The surface this binder covers is part helix and part loop, with oily patches lying among charged side chains. It belongs to an ABC-2 type transport system ATP-binding protein from Dielma fastidiosa, and the binder is a 75-residue miniprotein that meets it with two helices.

Target sequence: MINLRNIEKKYKDNLIFDNINFDFKENTSYAITGINGCGKSVLLKIICGFSLPDQGTVHINGEKLGVKYDFIPNAGVSINAPEFVKTMTGYENLKALAEIKNICTDEDIHNLCRQLGIDQALNKKYKTYSLGMKQKLRLAQALMENPDILILDEPFNALDENSVKVVKDILNKFIRQPNKILIFTSHHIDDVEDLADVILLIKDQKLYICE

Starting binder: MKKLTAKQAAVRLIVNAFIAAKKKKDDDDDDDDDLEEFEEDLIELAKNISKGMDDDEEEEEDLVEEVRSFFKKLQ

A model of the two together, with the target as the first chain:
């Protein structure tokens, strides 16, 4: 469970959030919607500990972020354009990151990339990847260690229609596992309706439940 | 010697993982030009990760110097 309490965020003279309170519950998928520049990525960064709120707290499974953990534990995260080493292959990039924790296998990496449709590209250098292939590699990195919490900023960007269907299936299977939370942003109503249990709207520095 | 922030420690962990992966490659084709390109890729990666975490400019420059110093030791 992720608990936001009294979150306020400013960048100099620009108020982004005014007193946000919300609970992200297990076994639930959340879509965060709103116009560009309303703070969708900022909210995800606050949840992850990548950006500190000016006031308020984030609790992850009862632990206050910034005390025991500075960053959200046991999470797969794709918020920024996560950069990979351009002169390494897609496989080498994933393997290097996987060896930090060393909890997923080479078979786990290959099976996930096959599901995403990038298994044939894994032995090619990242610098040759299309935007869609880069997005799929970001998703593979976020998913490969089977986290409890998955936080994805615009996970469907640069994907063709067939790839969007594949990613939706993977994410729907993820959320059906016990104790999983999915939080994602999207501009596309079809992606939101197909995947989200709860739809949130950022508007006027506040967070609203839609429906 | 400055104490690392949590953000600097996270970026350093990621950079070191890629350095370790490069060292494990059993490929003698890694000449000076390949290492230089890899170094620049790592510096760009470090900058992009730091930018996403709202790090200040001084901390980014310290990290860049650390990466460059490591590659000088390899040569």
């Amino acid at each position: 469970m992720i608990n936001l309490r009294n979150i306020e965020k400013k960048y100099k003279d620009n108020l982004i959030f005014d007193n946000i309170n919300f609970d992200f519950k297990e076994n639930t998928s959340y879509a965060i919607t709103g116009i560009n520049g309303c703070g969708k990525s900022v909210l995800l960064k606050i949840i992850c500990g990548f950006s500190l709120p000016d006031q308020g707290t984030v609790h992850i499974n009862g632990e206050k972020l910034g005390v025991k953990y500075d960053f959200i534990p046991n999470a797969g995260v794709s918020i920024n354009a996560p950069e990979f080493v351009k002169t390494m292959t897609g496989y080498e990039n994933l393997k290097a990151l996987a060896e930090i924790k060393n909890i997923c296998t080479d078979e786990d990496i290959h099976n996930l990339c096959r599901q995403l449709g990038i298994d044939q590209a894994l032995n090619k250098k990242y610098k040759t990847y299309s935007l869609g292939m880069k997005q799929k590699l970001r998703l593979a990195q976020a998913l490969m260690e089977n986290p409890d919490i998955l936080i994805l900023d615009e996970p469907f960007n640069a994907l063709d229609e067939n790839s969007v269907k594949v990613v939706k299936d993977i994410l729907n299977k993820f959320i059906r596992q016990p104790n999983k939370i999915l939080i994602f942003t999207s501009h596309h109503i079809d992606d939101v309706e197909d995947l989200a249990d709860v739809i949130l709207l950022i508007k006027d520095q506040k967070l609203y439940i839609c429906e | 010697m400055k104490k690392l922030t949590a953000k600097q420690a996270a970026v350093r962990l990621i950079v070191n993982a890629f350095i370790a992966a490069k060292k494990k490659k059993d490929d003698d084709d890694d000449d000076d030009d390949d290492l230089e390109e890899f170094e620049e890729d790592l510096i760009e990666l470090a900058k992009n990760i730091s930018k996403g975490m709202d790090d200040d400019e001084e901390e980014e420059e310290d990290l860049v110097e650390e990466v460059r110093s490591f590659f000088k030791k390899l040569q």

The binder's first helix lies against the target's Phe71, Met88, Ala96, Leu97 and Ile100, while its second follows the target loop from Glu83 to Thr87 and reaches Phe50. The structures and effects on binding described here all come from prediction, so treat them as informed guesses that nobody has measured. Each round mutates the template, meaning the best design so far, and is compared with it. Mutations always belong to the binder.

Round 1 tries Phe18Ile + Lys24Asn + Asn48His + Met53Val, which is predicted to impair binding severely. In the template, the binder's Phe18 nestles among the target's Val85, Met88, Asn93, Ala96 and Leu97. Isoleucine may fill that space poorly, but the salt bridge from binder Lys24 to target Glu99 is also sacrificed. The variant cannot be placed reliably, so the starting design remains the template.

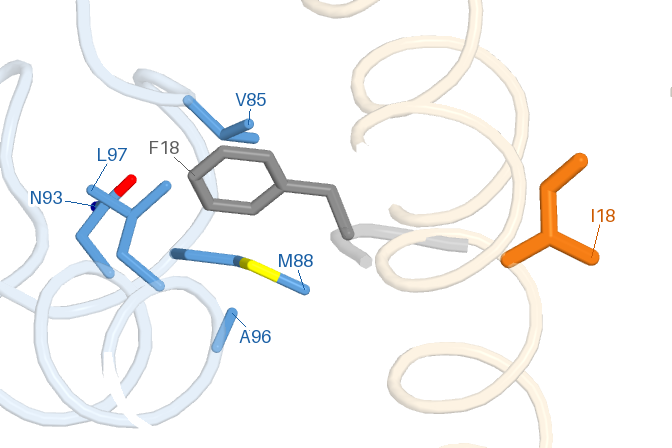
Phe18Ile overlaid on the earlier pose near Val85, Met88, Asn93, Ala96 and Leu97, with the old side chain gray, the new one orange and target residues blue. Dashes in these pictures mark polar contacts in a single prediction; a bond that most other predictions lack is treated as absent in the text.

In round 2, Ala6Ile + Lys7Leu + Lys24Arg + Phe38Ile is also expected to impair binding heavily, and its placement is uncertain. Arginine preserves the charge facing target Glu99. More suspect are the loss of the binder's Phe38 ring from target Val85 and Met88, and the added bulk at position 6 beside target Asp70 and Phe71.

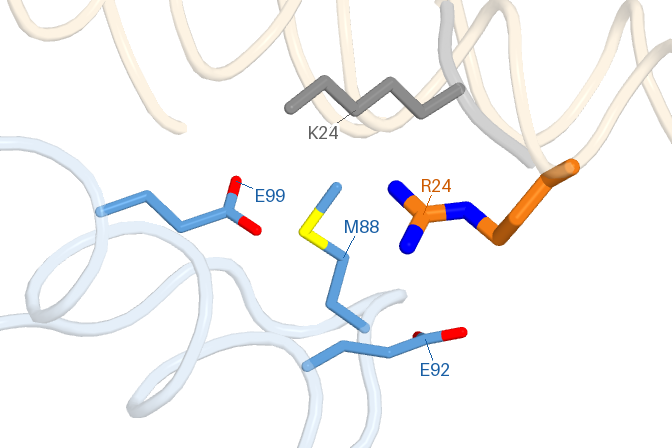
Lys24Arg superimposed on the earlier pose, with target Met88, Glu92 and Glu99.

Round 3, Asp41Met + Met53Ile, brings a steep drop in predicted binding. The binder's Asp41 hydrogen-bonds to target Thr87 and to the backbone of Lys86 and Thr87. Methionine cannot reproduce that polar grip, which may be why no dependable pose emerges, though the change at 53, against target Phe50 and Phe71, could contribute.

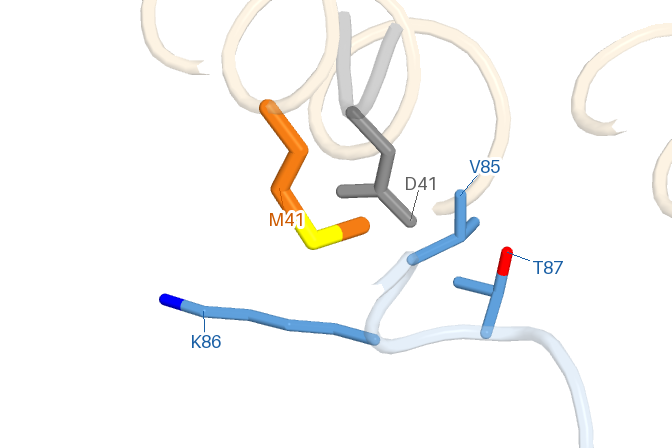
Asp41Met beside target Val85, Lys86 and Thr87.

Ala6Gly + Lys24Ala + Glu44Gln + Asp54Leu, in round 4, is predicted to impair binding, though less drastically. The binder still docks, but without the salt bridges from its positions 24 and 44 to target Glu99 and Lys86. Gly6 only grazes target Asp70 and Phe71, and Leu54 finds no lasting partner. A new contact between binder Lys7 and target Phe50 apparently cannot make up for these losses.

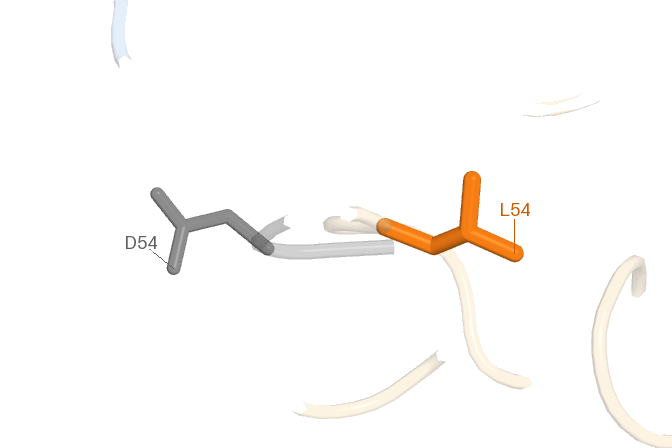
Asp54Leu with the old binder laid onto the new pose, and no target residue near enough to draw.

Round 5 pairs Glu37Leu + Leu45Tyr, and predicted binding is badly impaired, with no trustworthy docking. The binder's Glu37 rests on target Thr87 and forms a salt bridge with Lys127, which leucine cannot do. Tyrosine may also be too large for the spot Leu45 occupies against target Glu83.

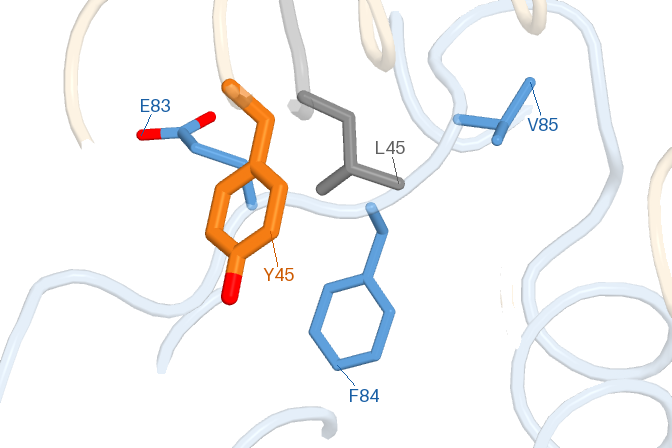
Leu45Tyr placed on the earlier pose, next to target Glu83, Phe84 and Val85.

For round 6, Phe18Ala + Lys25Leu + Glu37Asp + Asp41Arg, the forecast is much weaker binding. The complex is too uncertain to inspect, but the template suggests several causes. Alanine would vacate the Phe18 site, leucine cannot pair with target Glu92, and a shorter acid may miss target Lys127. Arginine at 41 puts positive charge beside target Lys86.

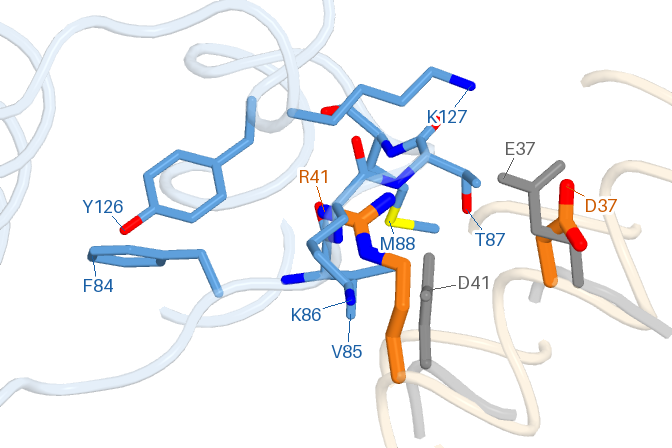
Asp41Arg and Glu37Asp overlaid on the earlier pose, with target residues including Lys86, Thr87 and Lys127.

Round 7 makes Leu13Met + Lys22His and leaves predicted binding essentially unchanged. Methionine covers target Ile100 as leucine does, suggesting that either greasy side chain serves. Histidine at 22 loosens the contact with target Met88, and binder Asn48 slips off target Glu83, at little apparent cost. The template stays as it is.

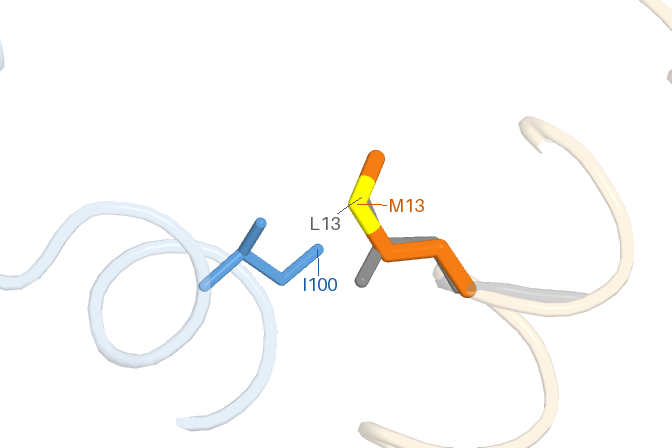
Leu13Met next to target Ile100.

With Lys7Val + Phe18Val + Gly52Gln + Asp54Met, round 8 is predicted to impair binding greatly and yields no credible pose. Binder positions 7, 52 and 54 only skim the target in the template. Suspicion therefore falls on valine at 18, probably too short to span the patch from target Val85 to Leu97.

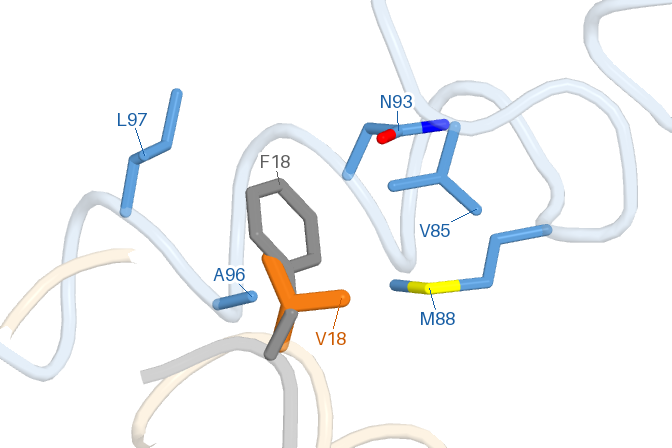
Phe18Val among target Val85, Met88, Asn93, Ala96 and Leu97.

Round 9 tests Lys24Arg + Leu42Asp, and computed binding falls sharply. The contacts explain little: arginine could in principle still pair with target Glu99, and binder Leu42 merely brushes target Val85. Perhaps that leucine supports the binder's own fold, which a charged replacement would disturb.

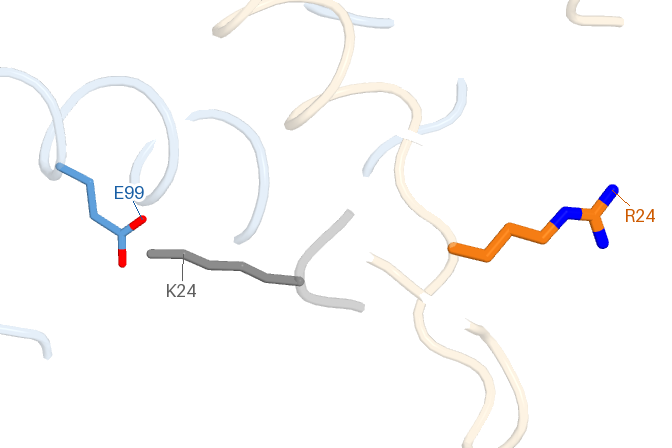
Lys24Arg laid onto the earlier pose near target Glu99.

Ala17Asn + Phe38Leu + Gly52Ala + Asp54Asn makes up round 10 and is expected to impair binding substantially, leaving the docking unresolved. A polar asparagine replaces the alanine against the target's hydrophobic Ile100, and binder position 38 again loses its ring over target Val85 and Met88. Either could weaken the oily center of the interface.

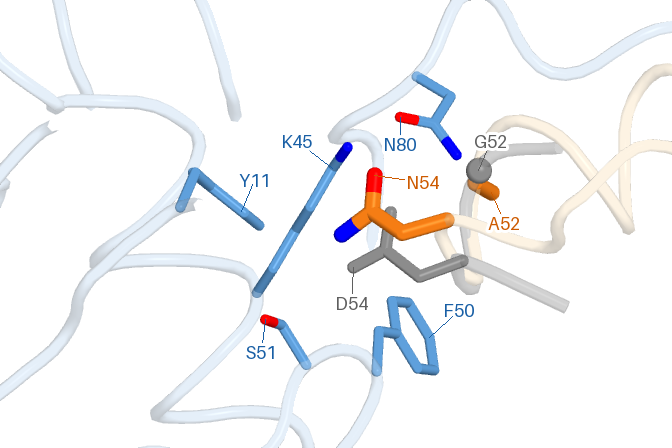
Asp54Asn and Gly52Ala on the earlier pose, with target Tyr11, Lys45, Phe50, Ser51 and Asn80.

In round 11, Lys24Ile + Lys25Arg + Leu42Tyr + Glu44Asp takes a heavy toll on predicted binding, and the pose is unreliable. The mutations remove or reshape the side chains bridging to target Glu99, Glu92 and Lys86. Since round 4 still docks without the Glu99 and Lys86 bridges, the bulky tyrosine at 42 may be part of the problem.

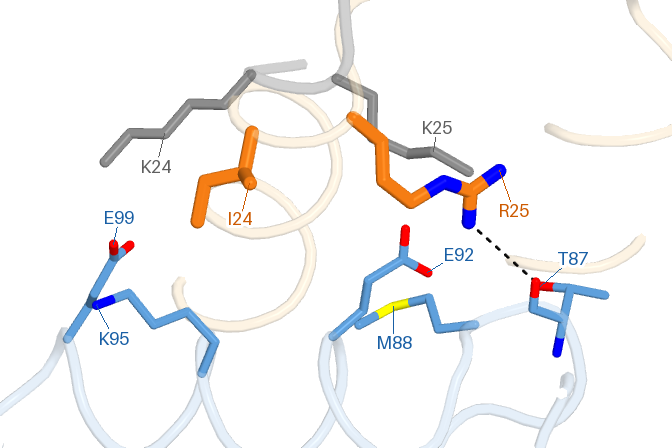
Lys25Arg and Lys24Ile with target residues including Glu92, Lys95 and Glu99.

Round 12 introduces Phe18Arg + Glu37Thr + Asp41Glu + Asp54Asn, with a large predicted loss of binding and no settled placement. Arginine would push a charge into the mostly hydrophobic site around target Met88 and Leu97. Threonine gives up the bridge to target Lys127, and glutamate may overshoot the hydrogen bonds at target Thr87.

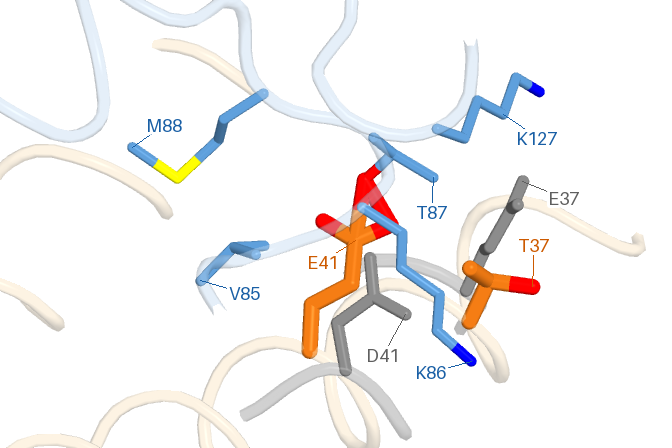
Asp41Glu and Glu37Thr near target Val85, Lys86, Thr87, Met88 and Lys127.

Round 13, Ala10Phe + Lys25Phe + Gly52Glu + Met53Asp, is predicted to make little difference to binding, although the contacts shift considerably. Binder Phe10 reaches target Phe50 as well as Phe71, while Asp53 leaves those rings for a salt bridge with target Lys45. Phe25 trades the bridge to target Glu92 for packing along Tyr91, Glu92 and Lys95, and Glu52 makes only glancing contact. Gains and losses seem to cancel, and none of these mutations is kept.

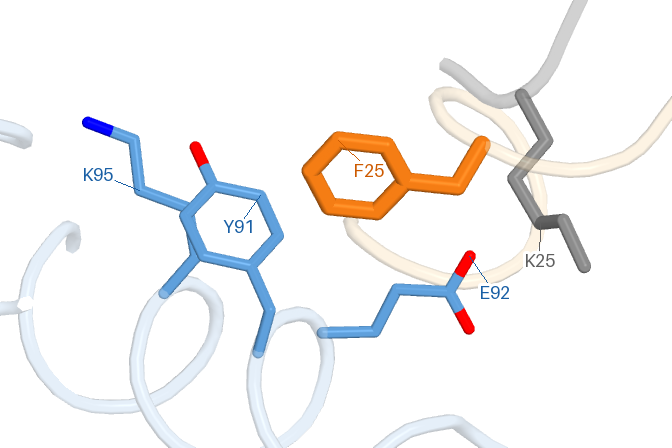
Lys25Phe alongside target Tyr91, Glu92 and Lys95.

Phe18Tyr + Lys25Arg + Asp41Glu + Asn48Gln, in round 14, is predicted to impair binding profoundly. Every substitution is conservative, yet the binder has no convincing position. An extra hydroxyl at 18 may not fit among target Met88, Ala96 and Leu97, and an extra methylene at 41 may misalign the acid with target Thr87. Their effects cannot be separated here.

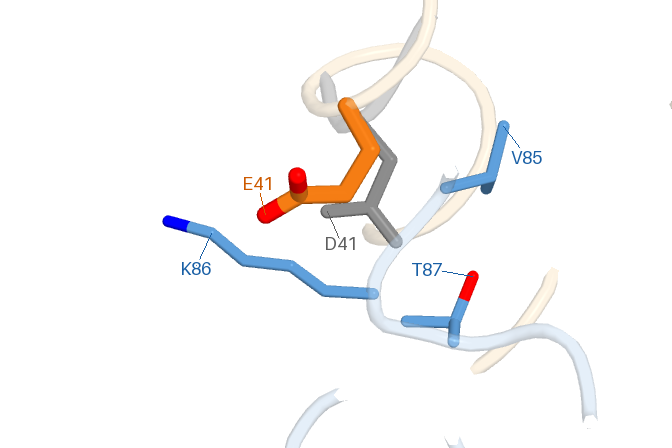
Asp41Glu with target Val85, Lys86 and Thr87.

Round 15 combines Asp41Pro + Asn48Tyr + Met53Leu + Asp54Leu, and modelled binding is far weaker, again without a reliable complex. Proline cannot make the aspartate's hydrogen bonds to the target loop and tends to kink helices, so it is the natural suspect. Tyrosine at 48 also adds bulk beside target Glu83.

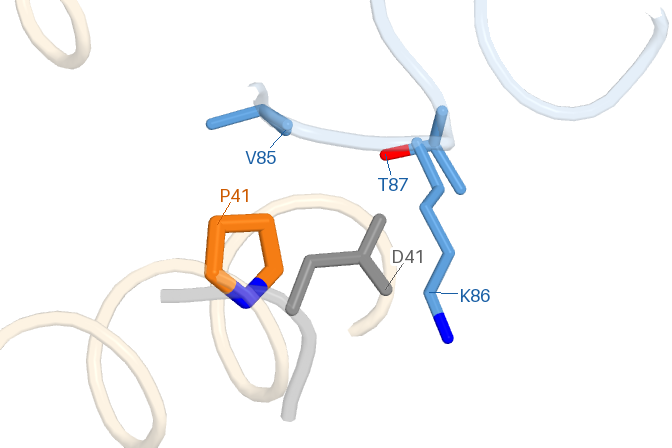
Asp41Pro superimposed on the earlier pose by target Val85, Lys86 and Thr87.

Round 16 tries Asp29Gly + Gly52Leu, which is predicted to improve binding. Where glycine hardly reaches the target, leucine settles against its Lys45, Phe50 and Ile79, and binder Asp54 gains a hydrogen bond to target Tyr11. Binder Ala21, Leu45 and Asn48 lose some packing. Covering this largely hydrophobic patch is the likeliest source of the gain, though Gly29, in a loop with no stable target contact, could help indirectly. This design becomes the template.

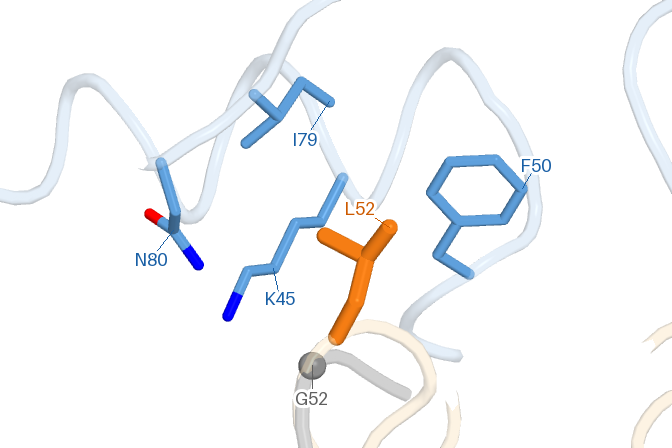
Gly52Leu with target Lys45, Phe50, Ile79 and Asn80.

On that template, round 17 adds Ala10Arg + Ala21Met + Met53Leu + Asp55Leu and is predicted to improve binding greatly. Alanine at 21 only brushes target Met88 and Ala96, whereas methionine lies against both and extends to Glu92 and Lys95, plausibly filling a gap beside binder Phe18. Arg10 stays on target Phe71, Leu53 keeps Phe50 but lets go of Phe71, and Leu55 does not engage the target. Met21 offers the clearest explanation, although it is not tested alone. All four mutations are kept.

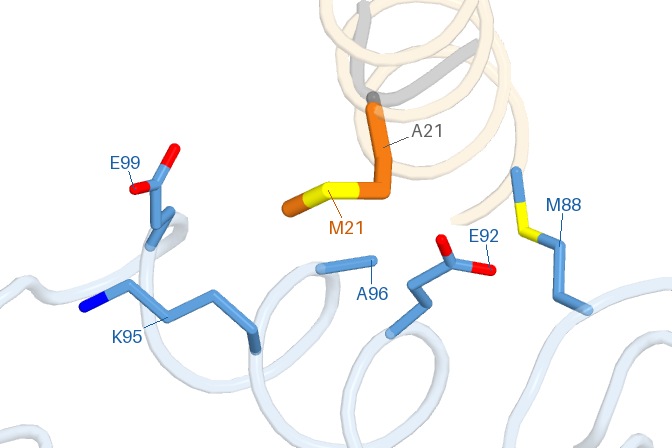
Ala21Met amid target Met88, Glu92, Lys95, Ala96 and Glu99.

The round 17 design is the best overall, with a confidently modelled interface and far better predicted binding than the start. It carries Ala10Arg + Ala21Met + Asp29Gly + Gly52Leu + Met53Leu + Asp55Leu.

Final binder: MKKLTAKQARVRLIVNAFIAMKKKKDDDGDDDDDLEEFEEDLIELAKNISKLLDLDEEEEEDLVEEVRSFFKKLQ

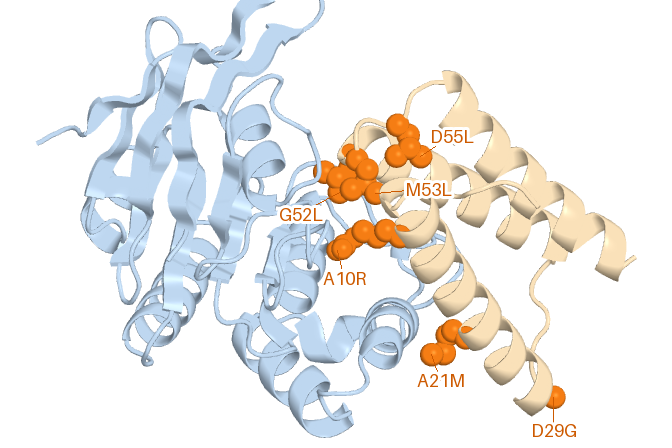
The final complex, with the target pale blue, the binder pale orange and side chains that differ from the start as orange spheres.

For this target, the predictions favor a hydrophobic center built on binder Phe18 and Phe38, over target Val85 and Met88, with Phe18 reaching on to Ala96 and Leu97. A long, flexible nonpolar residue such as methionine suits position 21, while Ala17 and leucine or methionine at 13 cover target Ile100. Leucines at 52 and 53 suit the second patch, around target Phe50 and Ile79.

The favored polar anchor is Asp41, a short acid hydrogen-bonded to target Thr87. Around the rim, the best design matches charges: binder Lys24 and Lys25 meet target Glu99 and Glu92, and binder Asp33, Glu37, Glu44 and Asp54 meet target Lys125, Lys127, Lys86 and Lys45, respectively. Positions 10, 22, 25 and 53 appear to allow some variety.

The predictions argue against replacing Phe18, Phe38, Glu37, Asp41 or Leu42, even with close relatives, and against stripping several salt bridges at once. Those warnings rest on combined mutations, so the blame on any one position is inferred. What fares best is keeping these residues and adding nonpolar bulk where a small side chain leaves nearby target surface uncovered.